The target is a DUF285 domain-containing protein from Phocaeicola, possibly just one domain of it: MSKLYKPGSLKELRELVNNETVCLGDIDTSLITDMSWLFCDSKRTDFDGLETWDTSHVTTMERMFLRAKYFNHPIGNWDVSSVTNMECIFCGCSNFISR

The starting binder is an antibody Fv: VH: QVQLQQSGPGLVKPSGTLSLTCAVSGASITDYLGWSWVRQSPGRGLEWIGGINLLRYAIYSPSLKSRVTMSVDQPKNQFSLHLTSVTAADTAVYYCARGNGLFDYWGQGTLVTVSS VL: DIQLTQSPSSLSVSVGDRVTITCRASQAIDDDLAWYQQKPGKAPKLLLYAVDDLQSGVPSRFSGSGSGTDFTLTISSLQPEDFATYYCQHYYGYTFFGGGTKVEIK

Predicted complex (target, then binder):
Amino acid sequence: MSKLYKPGSLKELRELVNNETVCLGDIDTSLITDMSWLFCDSKRTDFDGLETWDTSHVTTMERMFLRAKYFNHPIGNWDVSSVTNMECIFCGCSNFISR
Amino acid sequence: QVQLQQSGPGLVKPSGTLSLTCAVSGASITDYLGWSWVRQSPGRGLEWIGGINLLRYAIYSPSLKSRVTMSVDQPKNQFSLHLTSVTAADTAVYYCARGNGLFDYWGQGTLVTVSS
Amino acid sequence: DIQLTQSPSSLSVSVGDRVTITCRASQAIDDDLAWYQQKPGKAPKLLLYAVDDLQSGVPSRFSGSGSGTDFTLTISSLQPEDFATYYCQHYYGYTFFGGGTKVEIK
């Protein structure tokens, strides 16, 4: 129901996403405006819950998934209306998105 | 299996707009991270024009950014390229491709000639 | 912007030869270097990415190496179907291609 974590900065968010015991779906991202480089070089194979993130206040996703080789999660419904920079967001990722 | 089929005029007048469409069959366009256009000419070789990702955000080559737009028509399972104010330097074979950086499937290619 | 300079621009070789093609970047790059094969009238075909990772379905006689500014595509024993033009690509951020290397029959 309510999310377990509510990071106030990219630094705090990065610490949560790099903690193997934290489910991505438990993170309330509503305070985050910068997600650049967040999953850079990520070895994650499970991005479950990522589709629930509030991205409506995010202004940059630059290189967010750079070389996240196993990224294949459906995020097409994210609200990216505030984003002005998505440079290289999926460089080095697989092209296929599992449904 | 996934196939990319290009359509659009092969002749465009100087100062006009080059418009091409890539129809995707064998899968939904939303099943992949992104889709791109690449062109090839004797003078410049292979040149990436730009791409549009599953979030419908487009990124364009800096040299063409002021003249290019890309779009997705999800109901038709197609994506498109528009390049404005063309000159003879824009004469090339244009390819659509699957990918936002690495291009693992390509359309058949369309020779577009800019001539009066 | 990164410039990629391929050498040689062309070479004449025989079936069975070991073929080496180089790609030099104008500044040091990470592992975001790919190779494509193109035959006349056809679209390019992805061979290798991340310097040395083979794309699915690509024969093991193709290999890649290099780091920094200098990268190499090697064909260990050329086959008749390998006569083509080869392109390197840097795909970090904006995408740039090399000028190509034509491999033709001697």
């Amino acid at each position: 129901m309510s999310k377990l974590y509510k990071p106030g900065s990219l630094k705090e968010l990065r610490e949560l996403v790099n903690n193997e015991t934290v489910c991505l779906g438990d993170i309330d991202t509503s305070l985050i405006t910068d997600m650049s480089w967040l999953f850079c070089d990520s070895k994650r194979t499970d991005f479950d819950g990522l589709e629930t993130w509030d991205t409506s206040h995010v202004t940059t996703m630059e290189r967010m998934f750079l070389r996240a080789k196993y990224f294949n999660h459906p995020i097409g419904n994210w609200d990216v209306s505030s984003v002005t920079n998505m440079e290289c967001i999926f460089c080095g990722c697989s092209n296929f998105i599992s449904r | 299996q996934v196939q990319l089929q290009q359509s659009g005029p092969g002749l465009v007048k100087p100062s006009g707009t080059l418009s091409l469409t890539c129809a995707v069959s064998g899968a939904s366009i939303t099943d992949y991270l992104g889709w791109s256009w690449v062109r090839q000419s004797p003078g410049r070789g292979l040149e990436w024009i730009g791409g549009i990702n599953l979030l419908r955000y487009a990124i364009y080559s800096p040299s063409l950014k002021s003249r290019v737009t890309m779009s997705v028509d999800q109901p038709k399972n197609q994506f498109s390229l528009h390049l404005t104010s063309v000159t003879a330097a824009d004469t090339a074979v244009y390819y659509c491709a699957r990918g936002n950086g690495l291009f693992d499937y390509w359309g058949q290619g369309t020779l577009v000639t800019v001539s009066s | 912007d990164i410039q990629l300079t391929q050498s040689p621009s062309s070479l004449s070789v025989s079936v069975g030869d070991r073929v080496t093609i180089t790609c030099r970047a104008s500044q040091a790059i990470d592992d975001d270097l790919a190779w494509y094969q193109q035959k006349p009238g056809k679209a390019p075909k992805l061979l290798l990415y991340a310097v040395d990772d083979l794309q699915s379905g690509v024969p093991s006689r193709f290999s890649g190496s290099g780091s920094g500014t200098d990268f190499t595509l090697t064909i260990s024993s050329l086959q008749p179907e390998d006569f083509a033009t080869y392109y390197c690509q840097h795909y970090y951020g904006y995408t740039f291609f090399g000028g190509g290397t034509k491999v033709e029959i001697k």

Binder residues carry the prefix H: for the heavy chain or L: for the light chain, and target residues have none. Numbering is sequential along each chain, not by an antibody scheme. All structures and outcomes here are computed predictions, not measurements.

The site is made of loops. H:L33, H:L54 and H:L55 cover a largely hydrophobic surface that includes F71, I75, W78, V80, M86 and F90, while the CDR-H1 backbone forms hydrogen bonds with the backbone of N95 and I97. The light chain meets the basic residues R63 and R67. Each design is made from, and compared with, the reference: the best design so far, initially the starting Fv.

## Design 1

H:D31Y/H:Y32P is predicted to bind far worse than the reference. H:D31 gives up a salt bridge to R99 and a backbone hydrogen bond to I97, and proline only grazes the target where H:Y32 lies against N95 and F96. Proline may also distort the loop, but the two mutations cannot be judged separately.

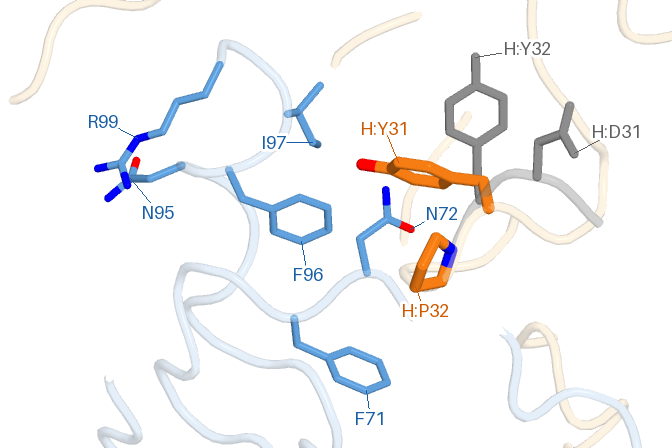
H:D31Y/H:Y32P near N95, F96, I97 and R99, with old side chains gray, new ones orange and target residues blue. Each close-up shows one of several predicted models, with close polar atoms joined by dashes; only those that persist from model to model count as bonds in the text.

## Design 2

H:L55F/H:R98D is expected to be a stronger binder and becomes the reference. H:F55 keeps the leucine's contacts with I75, G76, W78, V80 and M86 and also reaches F90. In CDR-H3, H:D98 rests against N95 and hydrogen-bonds to it, whereas arginine hardly meets it. Fuller hydrophobic packing and a better placed polar group may both contribute.

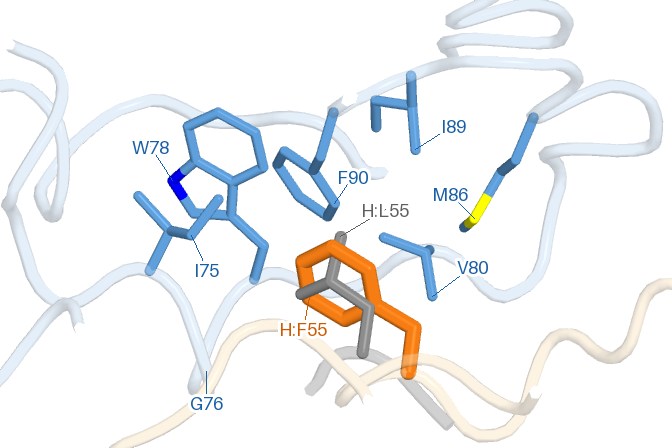
H:L55F among I75, W78, V80, M86 and F90.

## Design 3

H:Y32F/H:F55V is predicted to destabilize the complex greatly. Without its hydroxyl, H:F32 keeps F96 but loses N95, and the small valine reaches neither G76 nor F90. A salt bridge from L:D32 to R67 also disappears. Valine plausibly underfills the hydrophobic patch, though its share of the loss is unknown.

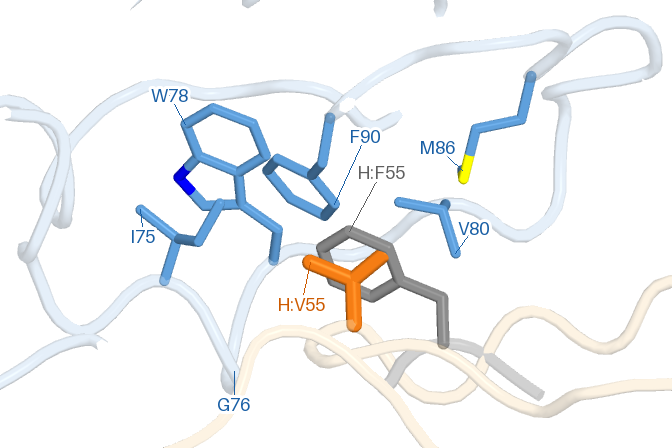
H:F55V with I75, G76, W78, M86 and F90.

## Design 4

With H:L54N alone, the Fv is expected to be a much weaker binder. Leucine leans on F90, but asparagine finds no lasting partner. The binder moves on the target, and CDR-H1 loses contacts with N95, F96 and I97. Since the two side chains are similar in size, polarity is the likely problem.

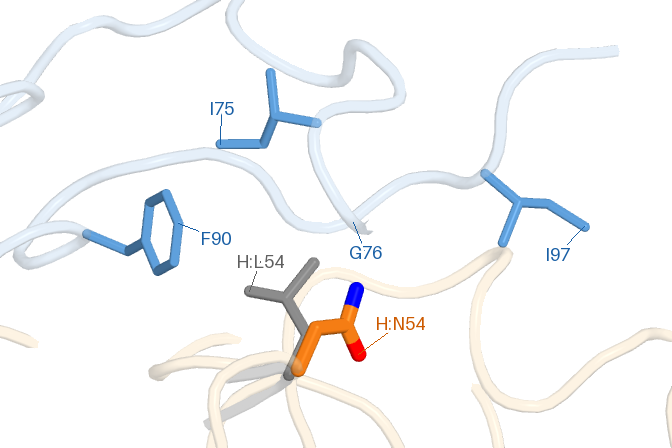
H:L54N near I75, G76, F90 and I97.

## Design 5

H:L54K is predicted to bind far worse. With lysine replacing the leucine that meets F90, the binder cannot be placed reliably, so its contacts are unknown. Burying a charge is costly, and both this result and the asparagine's suggest that the position needs a nonpolar side chain.

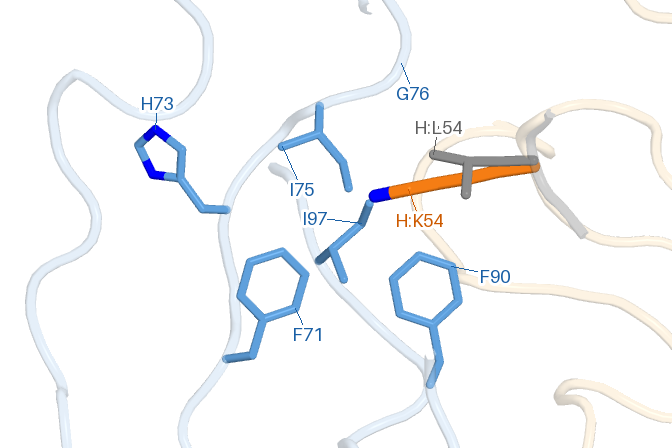
H:L54K laid onto the reference pose, near F71, I75 and F90.

## Design 6

H:F55L/H:Y57F is expected to give a weaker binder. Returning to leucine removes that position's contact with F90. H:F57 still lies on M86 and trades N85 for T84, but lacks the tyrosine's hydrogen bond to the M86 backbone. The salt bridges from L:D30 and L:D32 to R67 are lost too, so the cost may extend beyond CDR-H2.

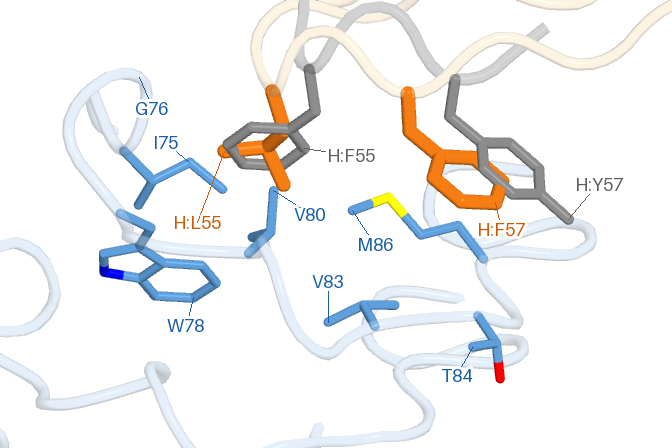
H:F55L/H:Y57F beside I75, W78, T84 and M86.

## Design 7

The pair H:Y57F/L:Y92D is predicted to destabilize the complex. The hydrogen bond to M86 is again missing. L:D92 forms salt bridges with R63 and R67, in place of the tyrosine's hydrogen bond to R63 and its packing against R63, L66 and C88. Charge pairs at a surface compete with water and may not repay these losses.

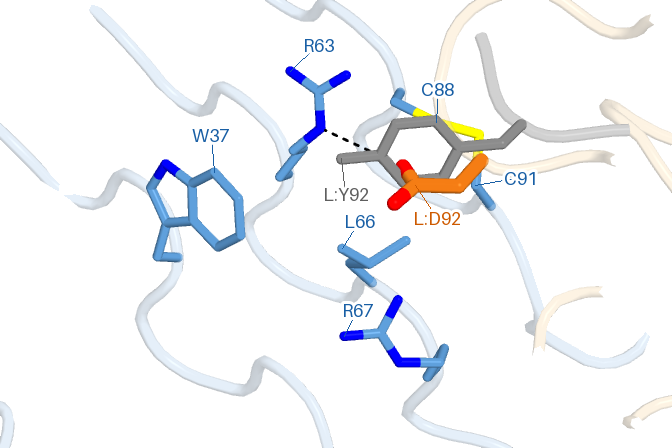
L:Y92D with R63, L66, R67 and C88.

## Design 8

H:F55H is expected to be a far weaker binder. No dependable placement emerges to compare with the phenylalanine's contacts at I75, W78, V80, M86 and F90. Histidine is aromatic but smaller and much more polar, which suggests that this patch needs hydrophobic bulk more than a ring as such.

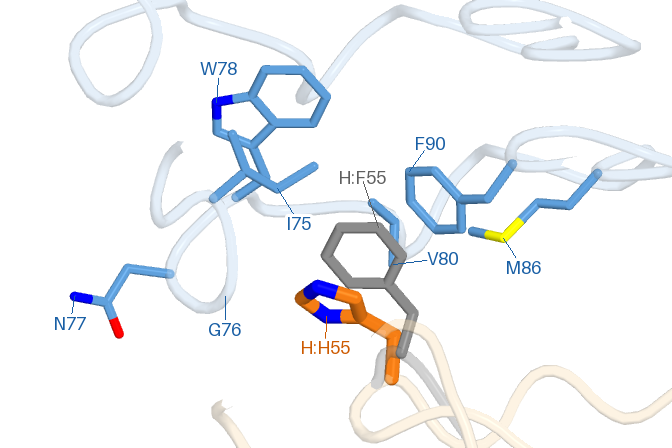
H:F55H superimposed on the reference pose, among I75, W78, V80, M86 and F90.

## Design 9

L:Y92Q is predicted to bind better and is carried into the reference. Like tyrosine, glutamine hydrogen-bonds to R63 and lies against R63, L66 and C88. Elsewhere, L:D32 gains packing against R67, while H:F55 loses F90. A slimmer, flexible side chain may fit more easily, but the contacts do not clearly explain the gain.

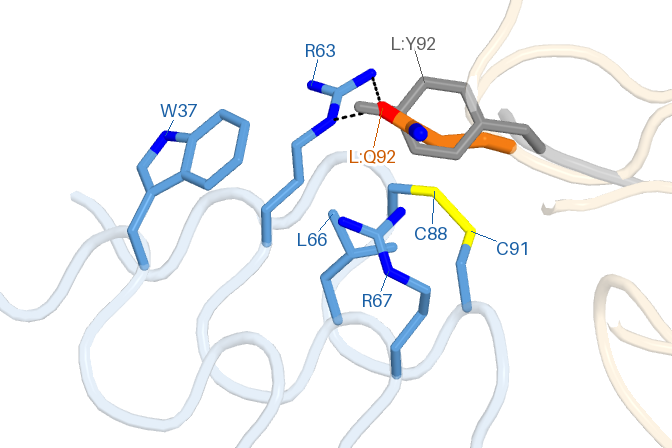
L:Y92Q beside R63, L66, R67 and C88.

## Design 10

Combining H:L102I/L:G93N is expected to give a weaker binder. H:I102 retains the backbone hydrogen bond to N95. L:N93 gains contact with E87, where glycine only skims R63, C88 and C91. These contacts do not account for the decline, and either mutation could be responsible.

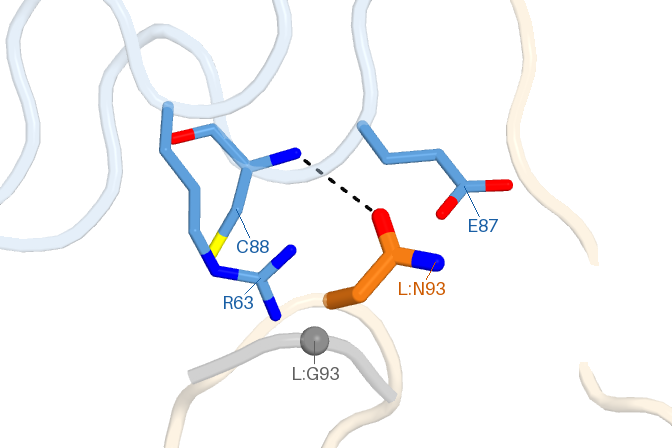
L:G93N near R63, E87 and C88.

## Design 11

L:G93S is predicted to bind about as well as the reference, which stays unchanged. Serine adds a hydrogen bond to R63 and contact with E87, but neighbouring L:Q92 lets go of L66. The gains and the loss may roughly cancel.

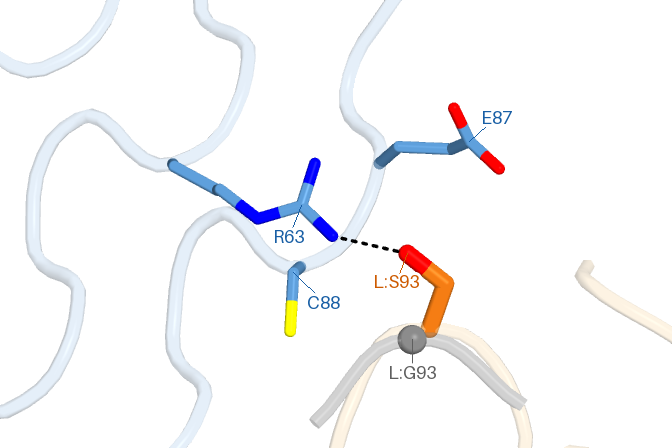
L:G93S near R63, E87 and C88.

## Design 12

H:Y32F/L:D32E is predicted to bind worse. Both mutations are conservative: H:F32 here keeps N95 and F96, and L:E32 keeps the salt bridge to R67. However, glutamate loses the aspartate's packing against R67, and L:Q92 loses its hydrogen bond to R63. The longer acid may disturb this polar network, although the missing hydroxyl could also matter.

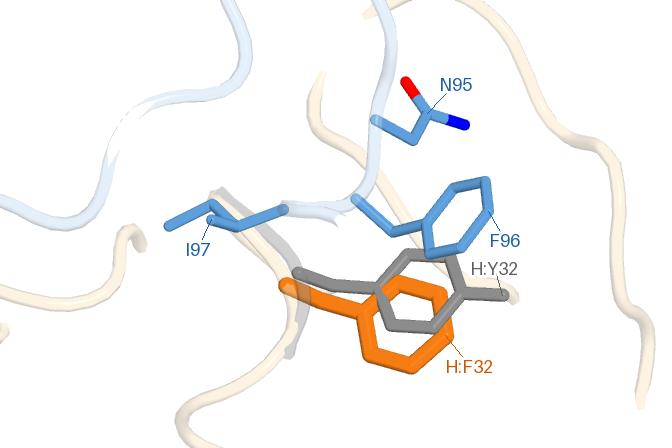
H:Y32F beside N95, F96 and I97.

## Design 13

H:Y57E/H:D98N is predicted to destabilize the complex severely. Glutamate still touches M86 but loses N85 and the hydrogen bond to the M86 backbone. H:N98 only brushes N95, without the aspartate's hydrogen bond. The binder settles differently and H:D31 parts from F96 and I97, perhaps because two anchors are loosened at once.

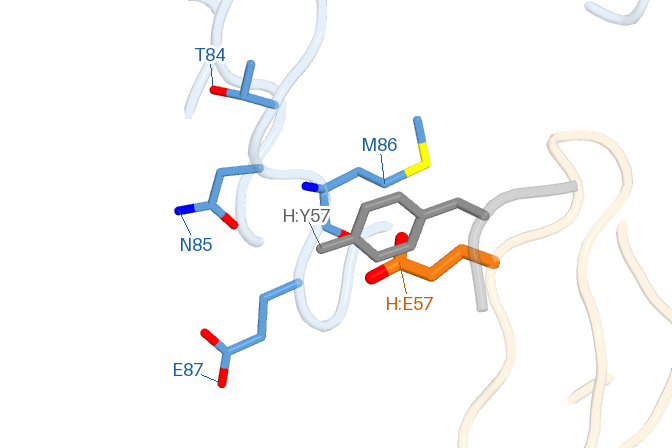
H:Y57E with T84, N85, M86 and E87.

## Design 14

With H:L33Y/L:G93S, the Fv is expected to be a stronger binder, and it becomes the reference. H:Y33 keeps the leucine's contacts with F71, F90 and I97 and its backbone hydrogen bond to N95. It also reaches N72, I75, S94, N95 and F96, and hydrogen-bonds to the backbone of N72 and H73. L:S93 again engages R63 and E87. Because serine alone makes little difference in design 11, the gain probably comes from tyrosine, whose ring suits the hydrophobic surface and whose hydroxyl suits the backbone at its edge.

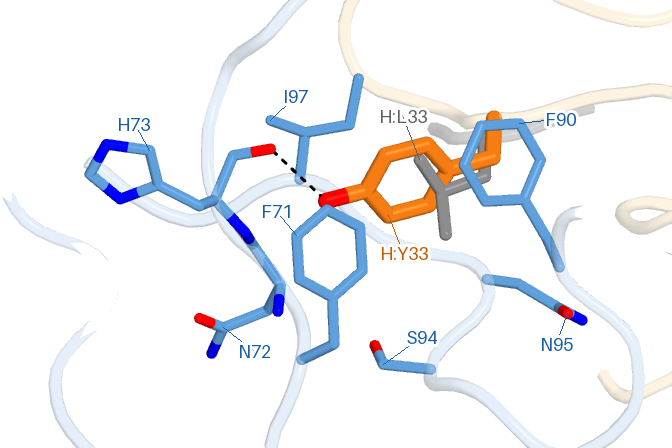
H:L33Y among F71, N72, H73, F90, N95 and I97.

## Design 15

H:Y32S/H:Y33H is predicted to bind much worse. Serine loses the tyrosine's contacts with N95 and F96. Histidine holds on to F71, N72, F90 and the H73 backbone, but loses I75 and the stretch from S94 to I97, including the backbone bond to N95. Together, the smaller side chains seem to release much of CDR-H1's grip.

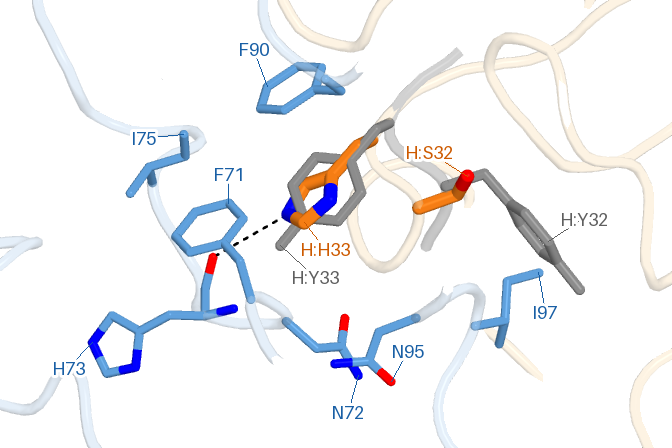
H:Y32S/H:Y33H near F71, N72, H73, F90 and N95.

## Design 16

H:Y57E/H:D104L is expected to be a far weaker binder. Glutamate again gives up N85 and the hydrogen bond to M86, and H:Y33 loses its hydrogen bond to N72. Both H:D104 and H:L104 make only marginal contact with N95. Suspicion falls on H:Y57E, shared with design 13, but it is never tested alone.

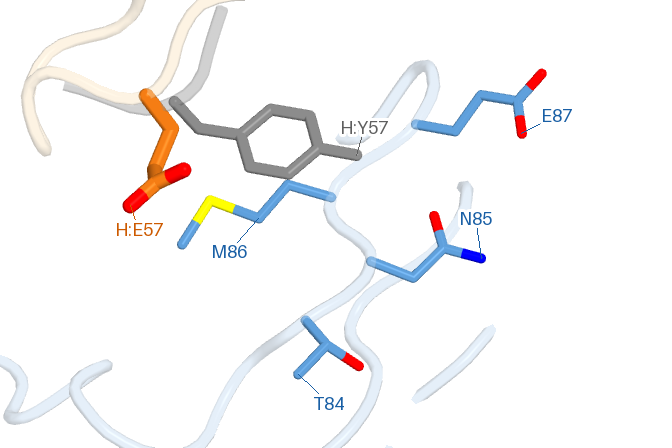
H:Y57E beside T84, N85, M86 and E87.

## What the target wants

Design 14 is the best overall. It carries H:L33Y/H:L55F/H:R98D/L:Y92Q/L:G93S, has a confidently modelled interface, and is predicted to bind far better than the starting Fv.

Its sequence is: VH: QVQLQQSGPGLVKPSGTLSLTCAVSGASITDYYGWSWVRQSPGRGLEWIGGINLFRYAIYSPSLKSRVTMSVDQPKNQFSLHLTSVTAADTAVYYCADGNGLFDYWGQGTLVTVSS VL: DIQLTQSPSSLSVSVGDRVTITCRASQAIDDDLAWYQQKPGKAPKLLLYAVDDLQSGVPSRFSGSGSGTDFTLTISSLQPEDFATYYCQHYQSYTFFGGGTKVEIK

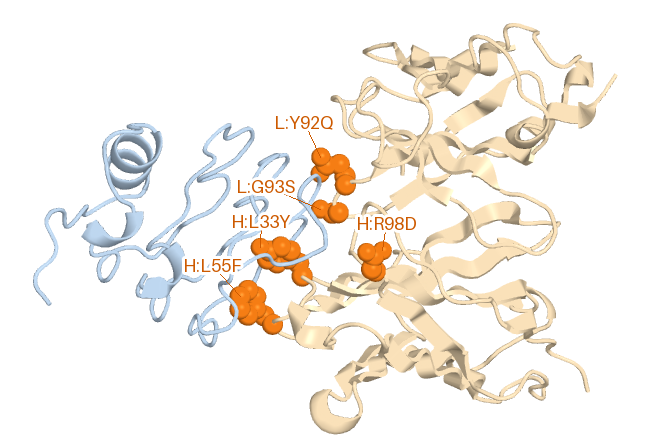
The whole final complex, with the target pale blue, the binder pale orange and side chains that differ from the start as orange spheres.

The predictions favor hydrophobic heavy-chain side chains over the target's nonpolar surface: H:L54 on F90, H:F55 against I75, W78, V80 and M86, and H:Y33 across F71, F90 and I97. Tyrosine appears well suited where packing and a backbone hydrogen bond are both available, as with H:Y33 at N72 and H73, and H:Y57 at M86. The segment from N95 to I97 is held by the CDR-H1 backbone, the ring of H:Y32, the short acid H:D98 and the backbone of H:L102.

On the light chain, the favored arrangement sets L:D30 and L:D32 against R67 and L:D53 against K69, with neutral hydrogen-bonding partners for R63: L:Q92 and, with no clear benefit of its own, L:S93.

The clearest things to avoid are polar or charged replacements for H:L54 and histidine in place of H:F55. Paired mutations also argue, less directly, against shrinking H:F55, replacing H:Y32, H:Y33 or H:Y57, and giving up packing for extra salt bridges.